Designing a minibinder against ribosomal protein bL27

A loop glycine, with no side chain to keep a partner off its backbone, lay at the heart of the site on the target, bacterial large ribosomal subunit protein bL27. All structures and effects described here were computed from predicted interfaces rather than measured.

Target sequence: MAHTKAGGSTRNGRDSRGQRLGIKLGDGQFCTAGSIIFRQRGTKIFPGVNAGRGNDDTIYALITGYVKFERRRNRVYASVYPTRVQNSTSAE

Starting binder: DEEELDEEFERFAREVRRRYMRKLRRKGLKRFLRLARRMLRAMREELEEAKKTGELKEYRKNFKAFKKNLRRILREQLANQ

Predicted starting complex, target first:
Amino acid sequence: MAHTKAGGSTRNGRDSRGQRLGIKLGDGQFCTAGSIIFRQRGTKIFPGVNAGRGNDDTIYALITGYVKFERRRNRVYASVYPTRVQNSTSAE
Amino acid sequence: DEEELDEEFERFAREVRRRYMRKLRRKGLKRFLRLARRMLRAMREELEEAKKTGELKEYRKNFKAFKKNLRRILREQLANQ
């Protein structure tokens, strides 16, 4: 399910307004470099491949590509990959 | 055209270095400095790839979004300090 429509601060009368926490980009969603993937307090989601964590624990895409949430043991990582089809030879 | 895109990128990269990176360095935000540089490098690589493929229209759209995203992030990171 695409959740892109509900990712902003469009909701009224709830917990966060101008700093809405949570998922901003869903699994498999296209994003540009610098896009916010997940806003959080603390590290619910860790930065994976081509993703970074800011001082406020927000997870950012470092490249343009497709978001992938990857579970590793007890942690979830948000990664960004340039393509999904040709990832096996990504060196070119 | 490609020269215009190069000029626009370099202008933005200079803006980022002048307005934000110096301040981030003074505040000791080395980790985020590295992230910002990686984002700029990745977007430069996108430009070079777009030159090869001729997909300059798509690049312009992505670059416009990238500029807005990076400015917002940089301002937010500096405000947290």

The 81-residue binder faced the target with its second and third helices, setting Met39, Asn69 and Ile73 against that glycine, Gly34. Each candidate was made from the best design so far, the incumbent, and compared with it.

1. L29I, F66K and N69K were predicted to be strongly destabilizing for binding, and no reliable pose emerged. In helix 3, Phe66 had rested on target Ala33, while Asn69 had hydrogen-bonded to target Thr32 and Ser35. Long, charged lysines may have suited this uncharged loop poorly, though the loop replacement near target Asn55 could also have contributed.

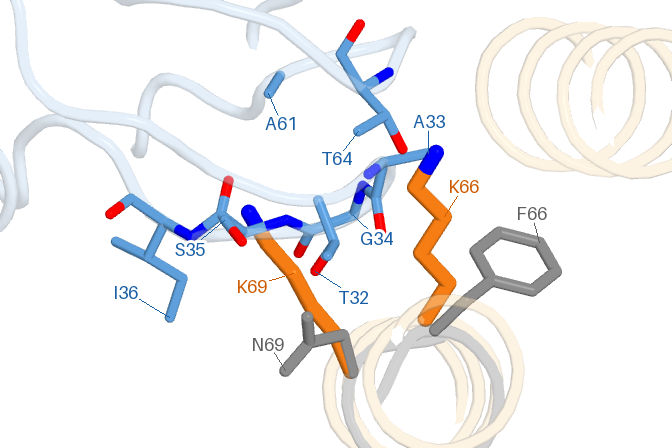
N69K and F66K, overlaid on the earlier pose by target Thr32, Ala33, Gly34 and Ser35, with old side chains gray, new ones orange and target residues blue. Throughout, dashed lines are the polar contacts of just the one model drawn; the text counts only contacts that most of the models share.

2. M39I, N69S and I73L greatly weakened predicted binding, leaving the binder's placement uncertain. All three original residues had touched target Gly34, with Met39 also reaching target Leu62 and Ile73 reaching Tyr60. The replacements were chemically mild, but altered branching and reach may matter against bare backbone.

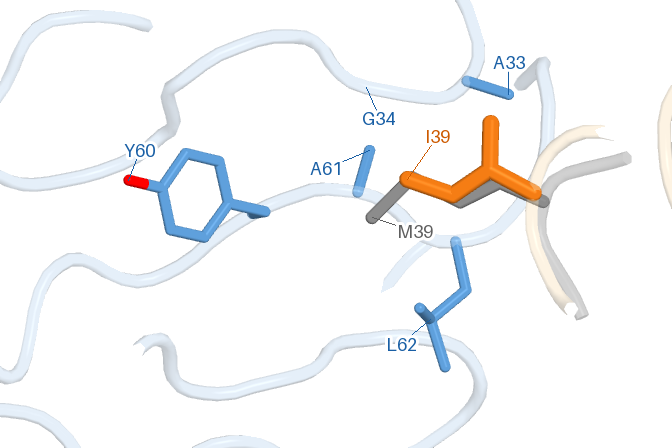
M39I beside target Gly34, Tyr60 and Leu62.

3. After M43N and Q81N, modelled binding moved upward, and this candidate became the incumbent. Met43 in helix 2 and the terminal Gln81 had only grazed the target, and neither asparagine made a lasting contact. Binder Leu29, Phe32 and Ala65 now met target Asn55, Tyr60 and Thr32, respectively, while Ala42 drew back from target Ile63. Any benefit therefore seemed indirect.

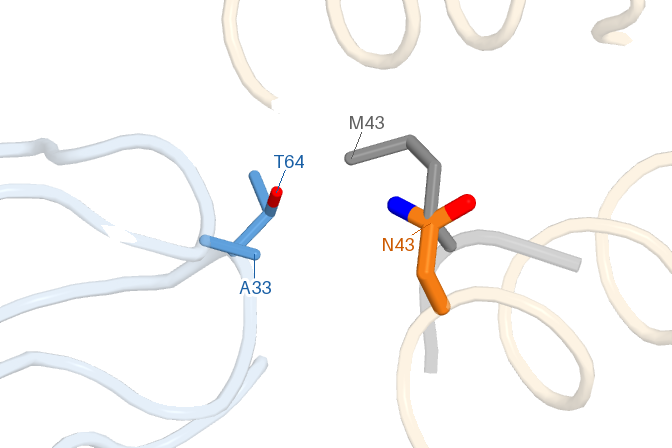
M43N near target Ala33 and Thr64.

4. Bearing E46L, E76Q and Q77W, the binder was predicted to bind far less strongly, without a dependable pose. Glu46 in helix 2 had hydrogen-bonded to the backbone of target Thr64. In helix 3, Glu76 had formed a salt bridge with target Arg39, and Gln77 a hydrogen bond with target Tyr60. Losing the negative charge or adding tryptophan's bulk could have been costly, but the effects were inseparable.

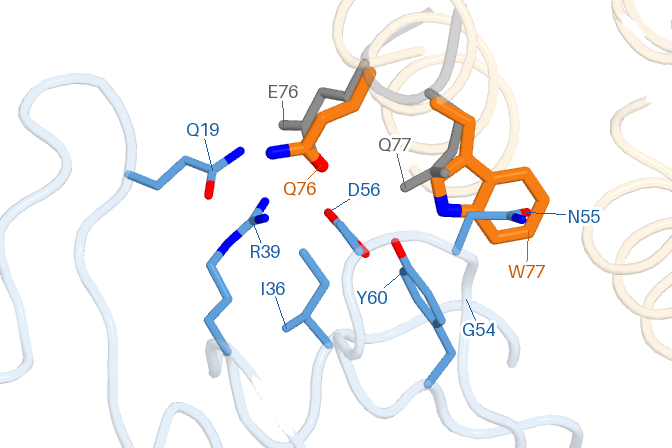
Q77W and E76Q, overlaid on the earlier pose by target Arg39, Asn55 and Tyr60.

5. The computed effect of L35V, N62D and F66N was sharply negative, and the complex could not be placed with confidence. Leu35 in helix 2 had lain across target Gly52, Tyr60 and Leu62, a span valine may have been too short to cover. F66N removed the ring from target Ala33, and N62D put a charge near target Phe30.

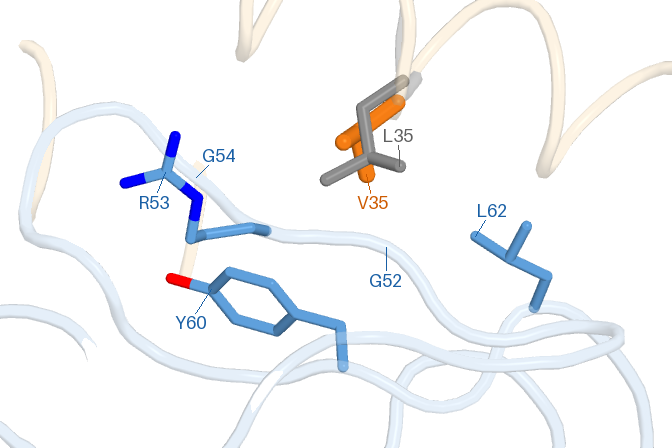
L35V, overlaid on the earlier pose by target Gly52, Tyr60 and Leu62.

6. E46H and E76M rendered the binder far less potent in the prediction, with no trustworthy pose. They removed the glutamates that had engaged the target's Thr64 backbone and Arg39. As in candidate 4, both changed together, so neither could be blamed alone.

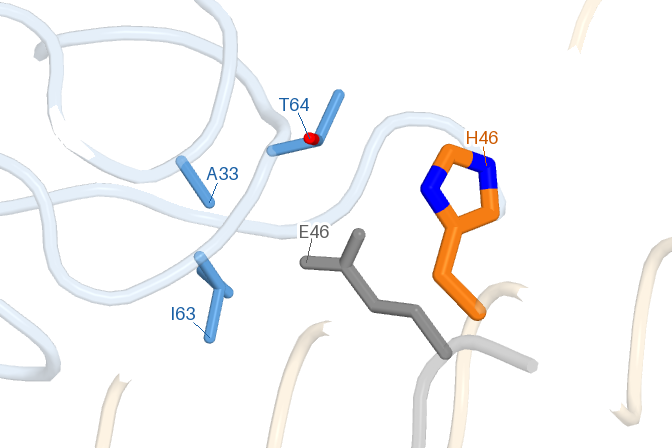
E46H beside target Ile63 and Thr64.

7. R31D and N69Y were modelled as heavily destabilizing for binding, and the pose was unresolved. Replacing Arg31 in helix 2 removed a positive charge near target Arg53, seemingly a benefit. However, Asn69 had hydrogen-bonded to target Thr32 and the Ala33 backbone while touching Gly34, and a tyrosine ring probably could not reproduce that close fit.

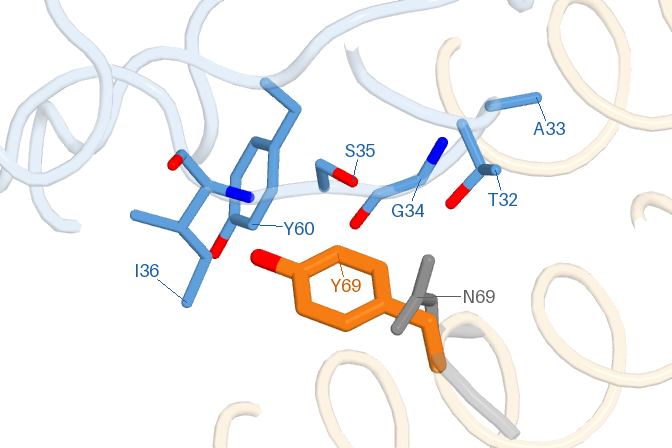
N69Y, overlaid on the earlier pose by target Thr32, Ala33 and Gly34.

8. The predicted consequence of L29V, R31A and E76K was much weaker binding. Lys76 turned the salt bridge with target Arg39 into a meeting of positive charges, the likeliest cause. Val29 and Ala31 merely brushed target Asn55, and binder Phe32 and Gln77 both lost contact with target Tyr60.

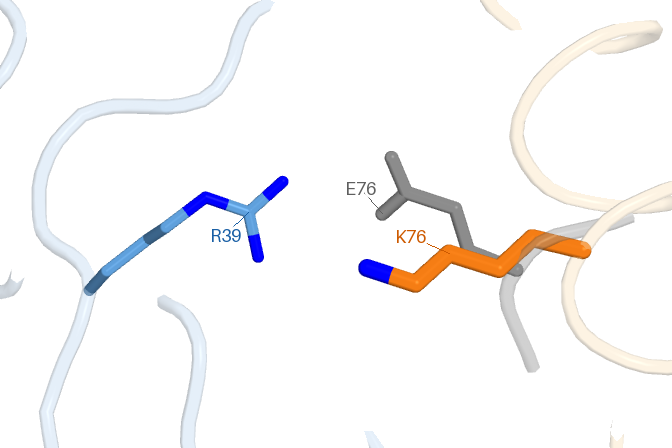
E76K beside target Arg39.

9. Following L5M and N62F, computed binding moved steeply downward. Position 5, in helix 1, stayed off the target. Phe62, in helix 3, leaned on target Phe30 and Thr64, where asparagine had made little contact, while binder Leu35 lost target Leu62. These contacts did not readily explain so large a drop.

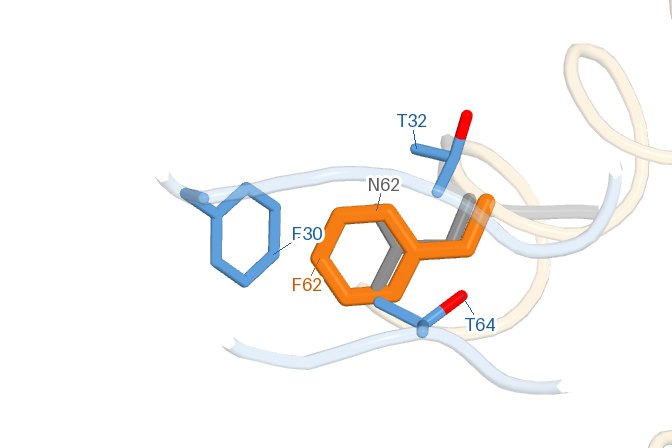
N62F beside target Phe30, Thr32 and Thr64.

10. With A65F, I73R and Q77M in helix 3, the binder was expected to bind much less strongly and lacked a credible pose. Ala65 had fitted against target Thr32, Ile73 against Gly34 and Tyr60, and Gln77 had hydrogen-bonded to Tyr60. Added bulk, a charge in a nonpolar contact and the missing amide were all plausible causes.

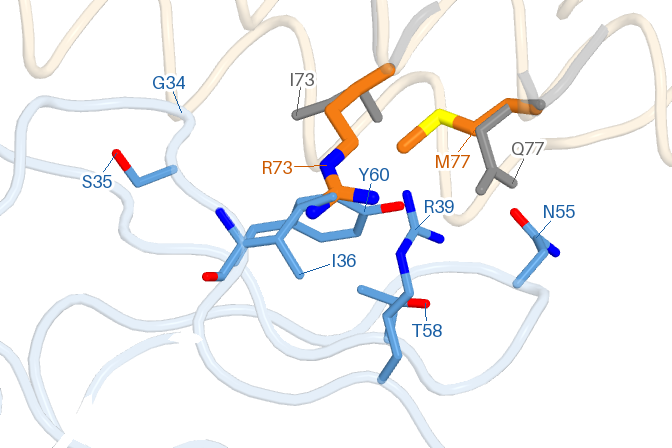
I73R and Q77M, overlaid on the earlier pose by target Gly34, Arg39 and Tyr60.

11. K23R and F32S had a positive effect on predicted binding and were carried forward. Position 23, in helix 1, made no lasting target contact. In helix 2, Ser32 traded phenylalanine's packing on target Tyr60 for hydrogen bonds to target Asn55, including one through backbone. Binder Arg31 gained a salt bridge with target Asp57, and Gln77 bonded to the Asn55 backbone, though Leu35 lost target Leu62. A small polar residue may have let the target loop settle closer.

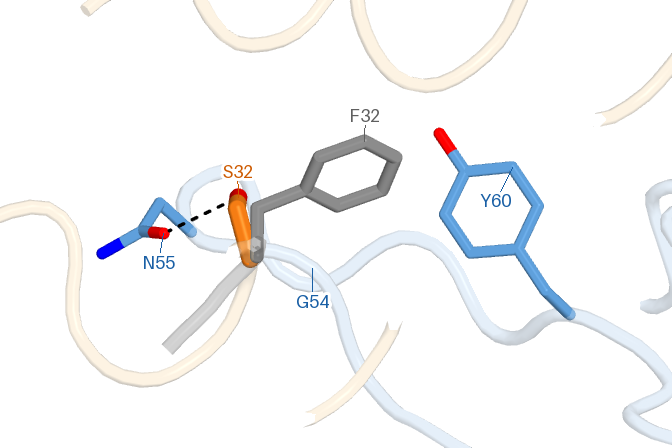
F32S beside target Gly54, Asn55 and Tyr60.

12. A42L and N81Q left the binder about equally potent in the model, so the incumbent stayed. Leu42 in helix 2 reached target Leu62 and Ile63, which alanine had scarcely touched, and Gln81 held no steady contact. The extra nonpolar packing brought no evident gain.

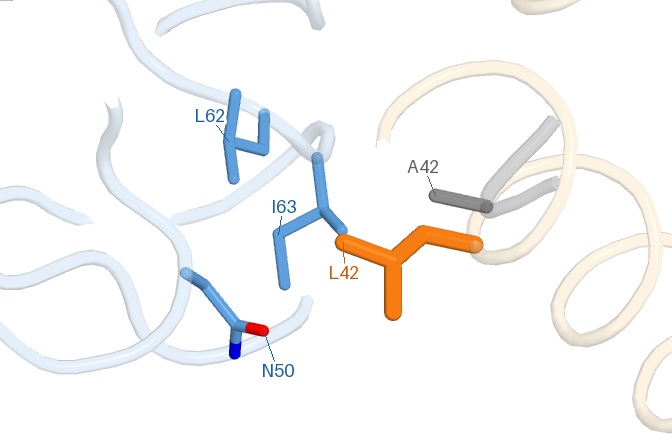
A42L beside target Leu62 and Ile63.

13. S32N and F66I were predicted to be destabilizing for binding. Asn32 kept hydrogen bonds to target Asn55 and added contacts there and at Gly54, but binder Gln77 lost its bond to the Asn55 backbone. Ile66 still touched target Ala33. Either the larger amide disturbed the loop's network or isoleucine covered less than the ring had; the contacts could not settle which.

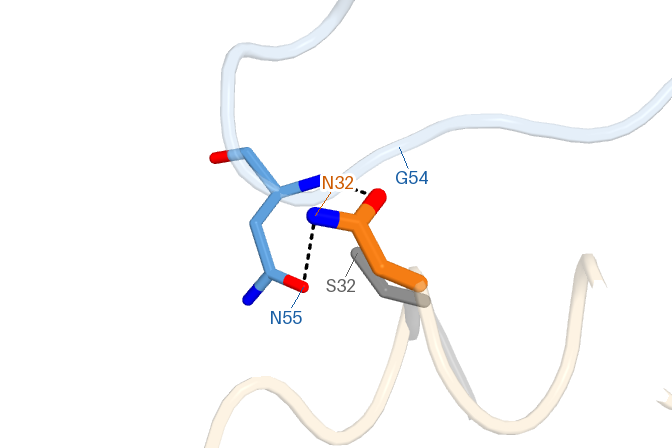
S32N beside target Gly54 and Asn55.

14. M21F, E46M and N62Y strengthened modelled binding, giving a new incumbent. Position 21, in helix 1, remained off the target. Met46 exchanged the hydrogen bond to target Thr64 for nonpolar packing on Ile63, showing that the glutamate was dispensable here. Tyr62 lay against target Phe30 and Thr64, and binder Asn43 gained a hydrogen bond to the backbone of target Leu62. Phenylalanine had made the same contacts as Tyr62 in candidate 9 and fared poorly, so the ring alone could not be credited.

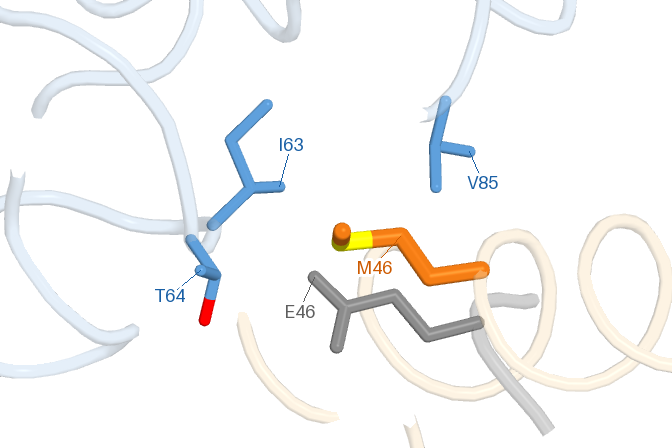
E46M beside target Ile63, Thr64 and Val85.

15. After E58Q and K64R, predicted binding moved neither up nor down appreciably, and the incumbent was retained. Neither helix 3 position held a target contact before or after, which probably explained the tolerance.

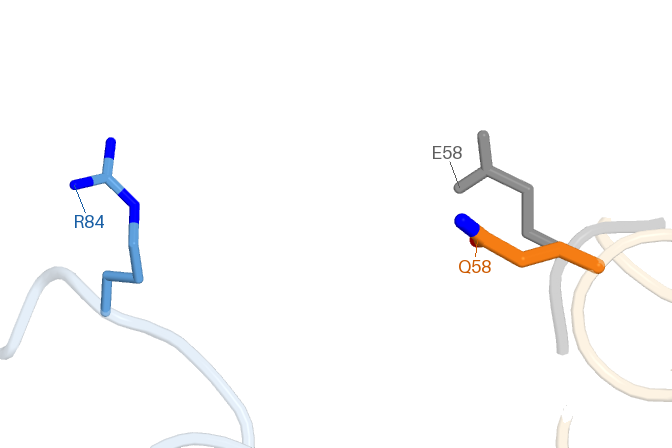
E58Q with target Arg84.

16. Bearing E55Q and K57E, the binder was computed to bind with essentially unchanged strength, and neither was kept. These positions, in a loop and in helix 3, stayed clear of the target. New contacts from binder Met46 to target Pro82 and binder Tyr62 to target Thr32 brought no apparent benefit.

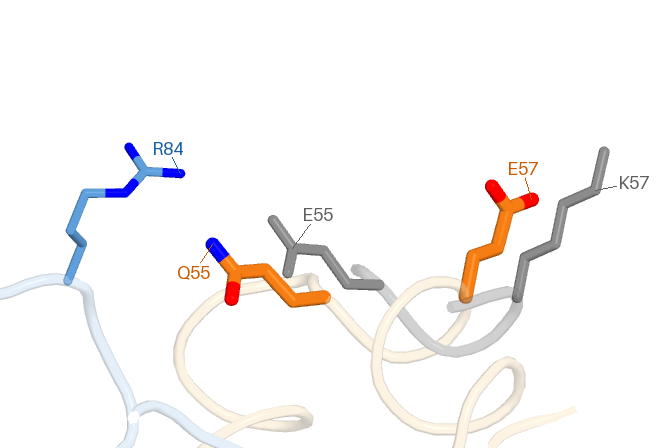
E55Q and K57E with target Arg84.

The overall best was candidate 14, carrying M21F, K23R, F32S, M43N, E46M, N62Y and Q81N. It had a confidently modelled interface and was predicted to bind far better than the starting design.

Final binder: DEEELDEEFERFAREVRRRYFRRLRRKGLKRSLRLARRMLRANREMLEEAKKTGELKEYRKYFKAFKKNLRRILREQLANN

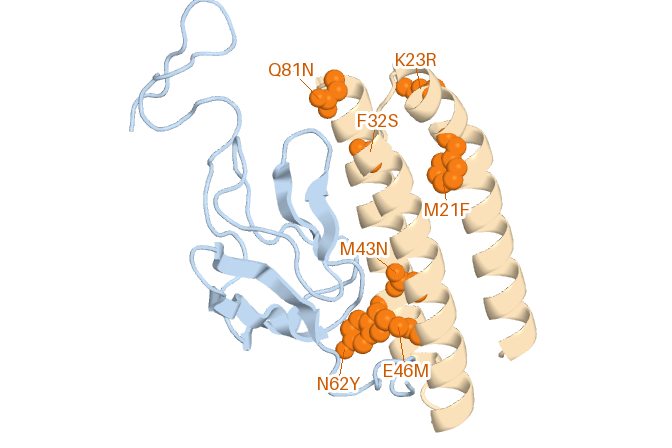
The whole final complex, with the target pale blue, the binder pale orange and side chains differing from the start as orange spheres.

The predictions favored a close-fitting, largely nonpolar center. Binder Leu35, Met39, Ala65, Phe66 and Ile73 covered the target's Thr32 to Gly34 loop, Tyr60 and Leu62, while the compact amide of Asn69 supplied hydrogen bonds. At one edge, flexible Met46 met target Ile63 and aromatic Tyr62 met Phe30. At the other, the favored partners were polar: small Ser32 and the Gln77 amide at target Asn55, positive Arg31 at Asp57, and negative Glu76 at Arg39.

The predictions argued against making binder position 76 neutral or positive, replacing Asn69, or adding charge, bulk or new branching around target Gly34. Because every candidate combined replacements, these preferences remained inferences, and additional contacts alone did not reliably improve predicted binding.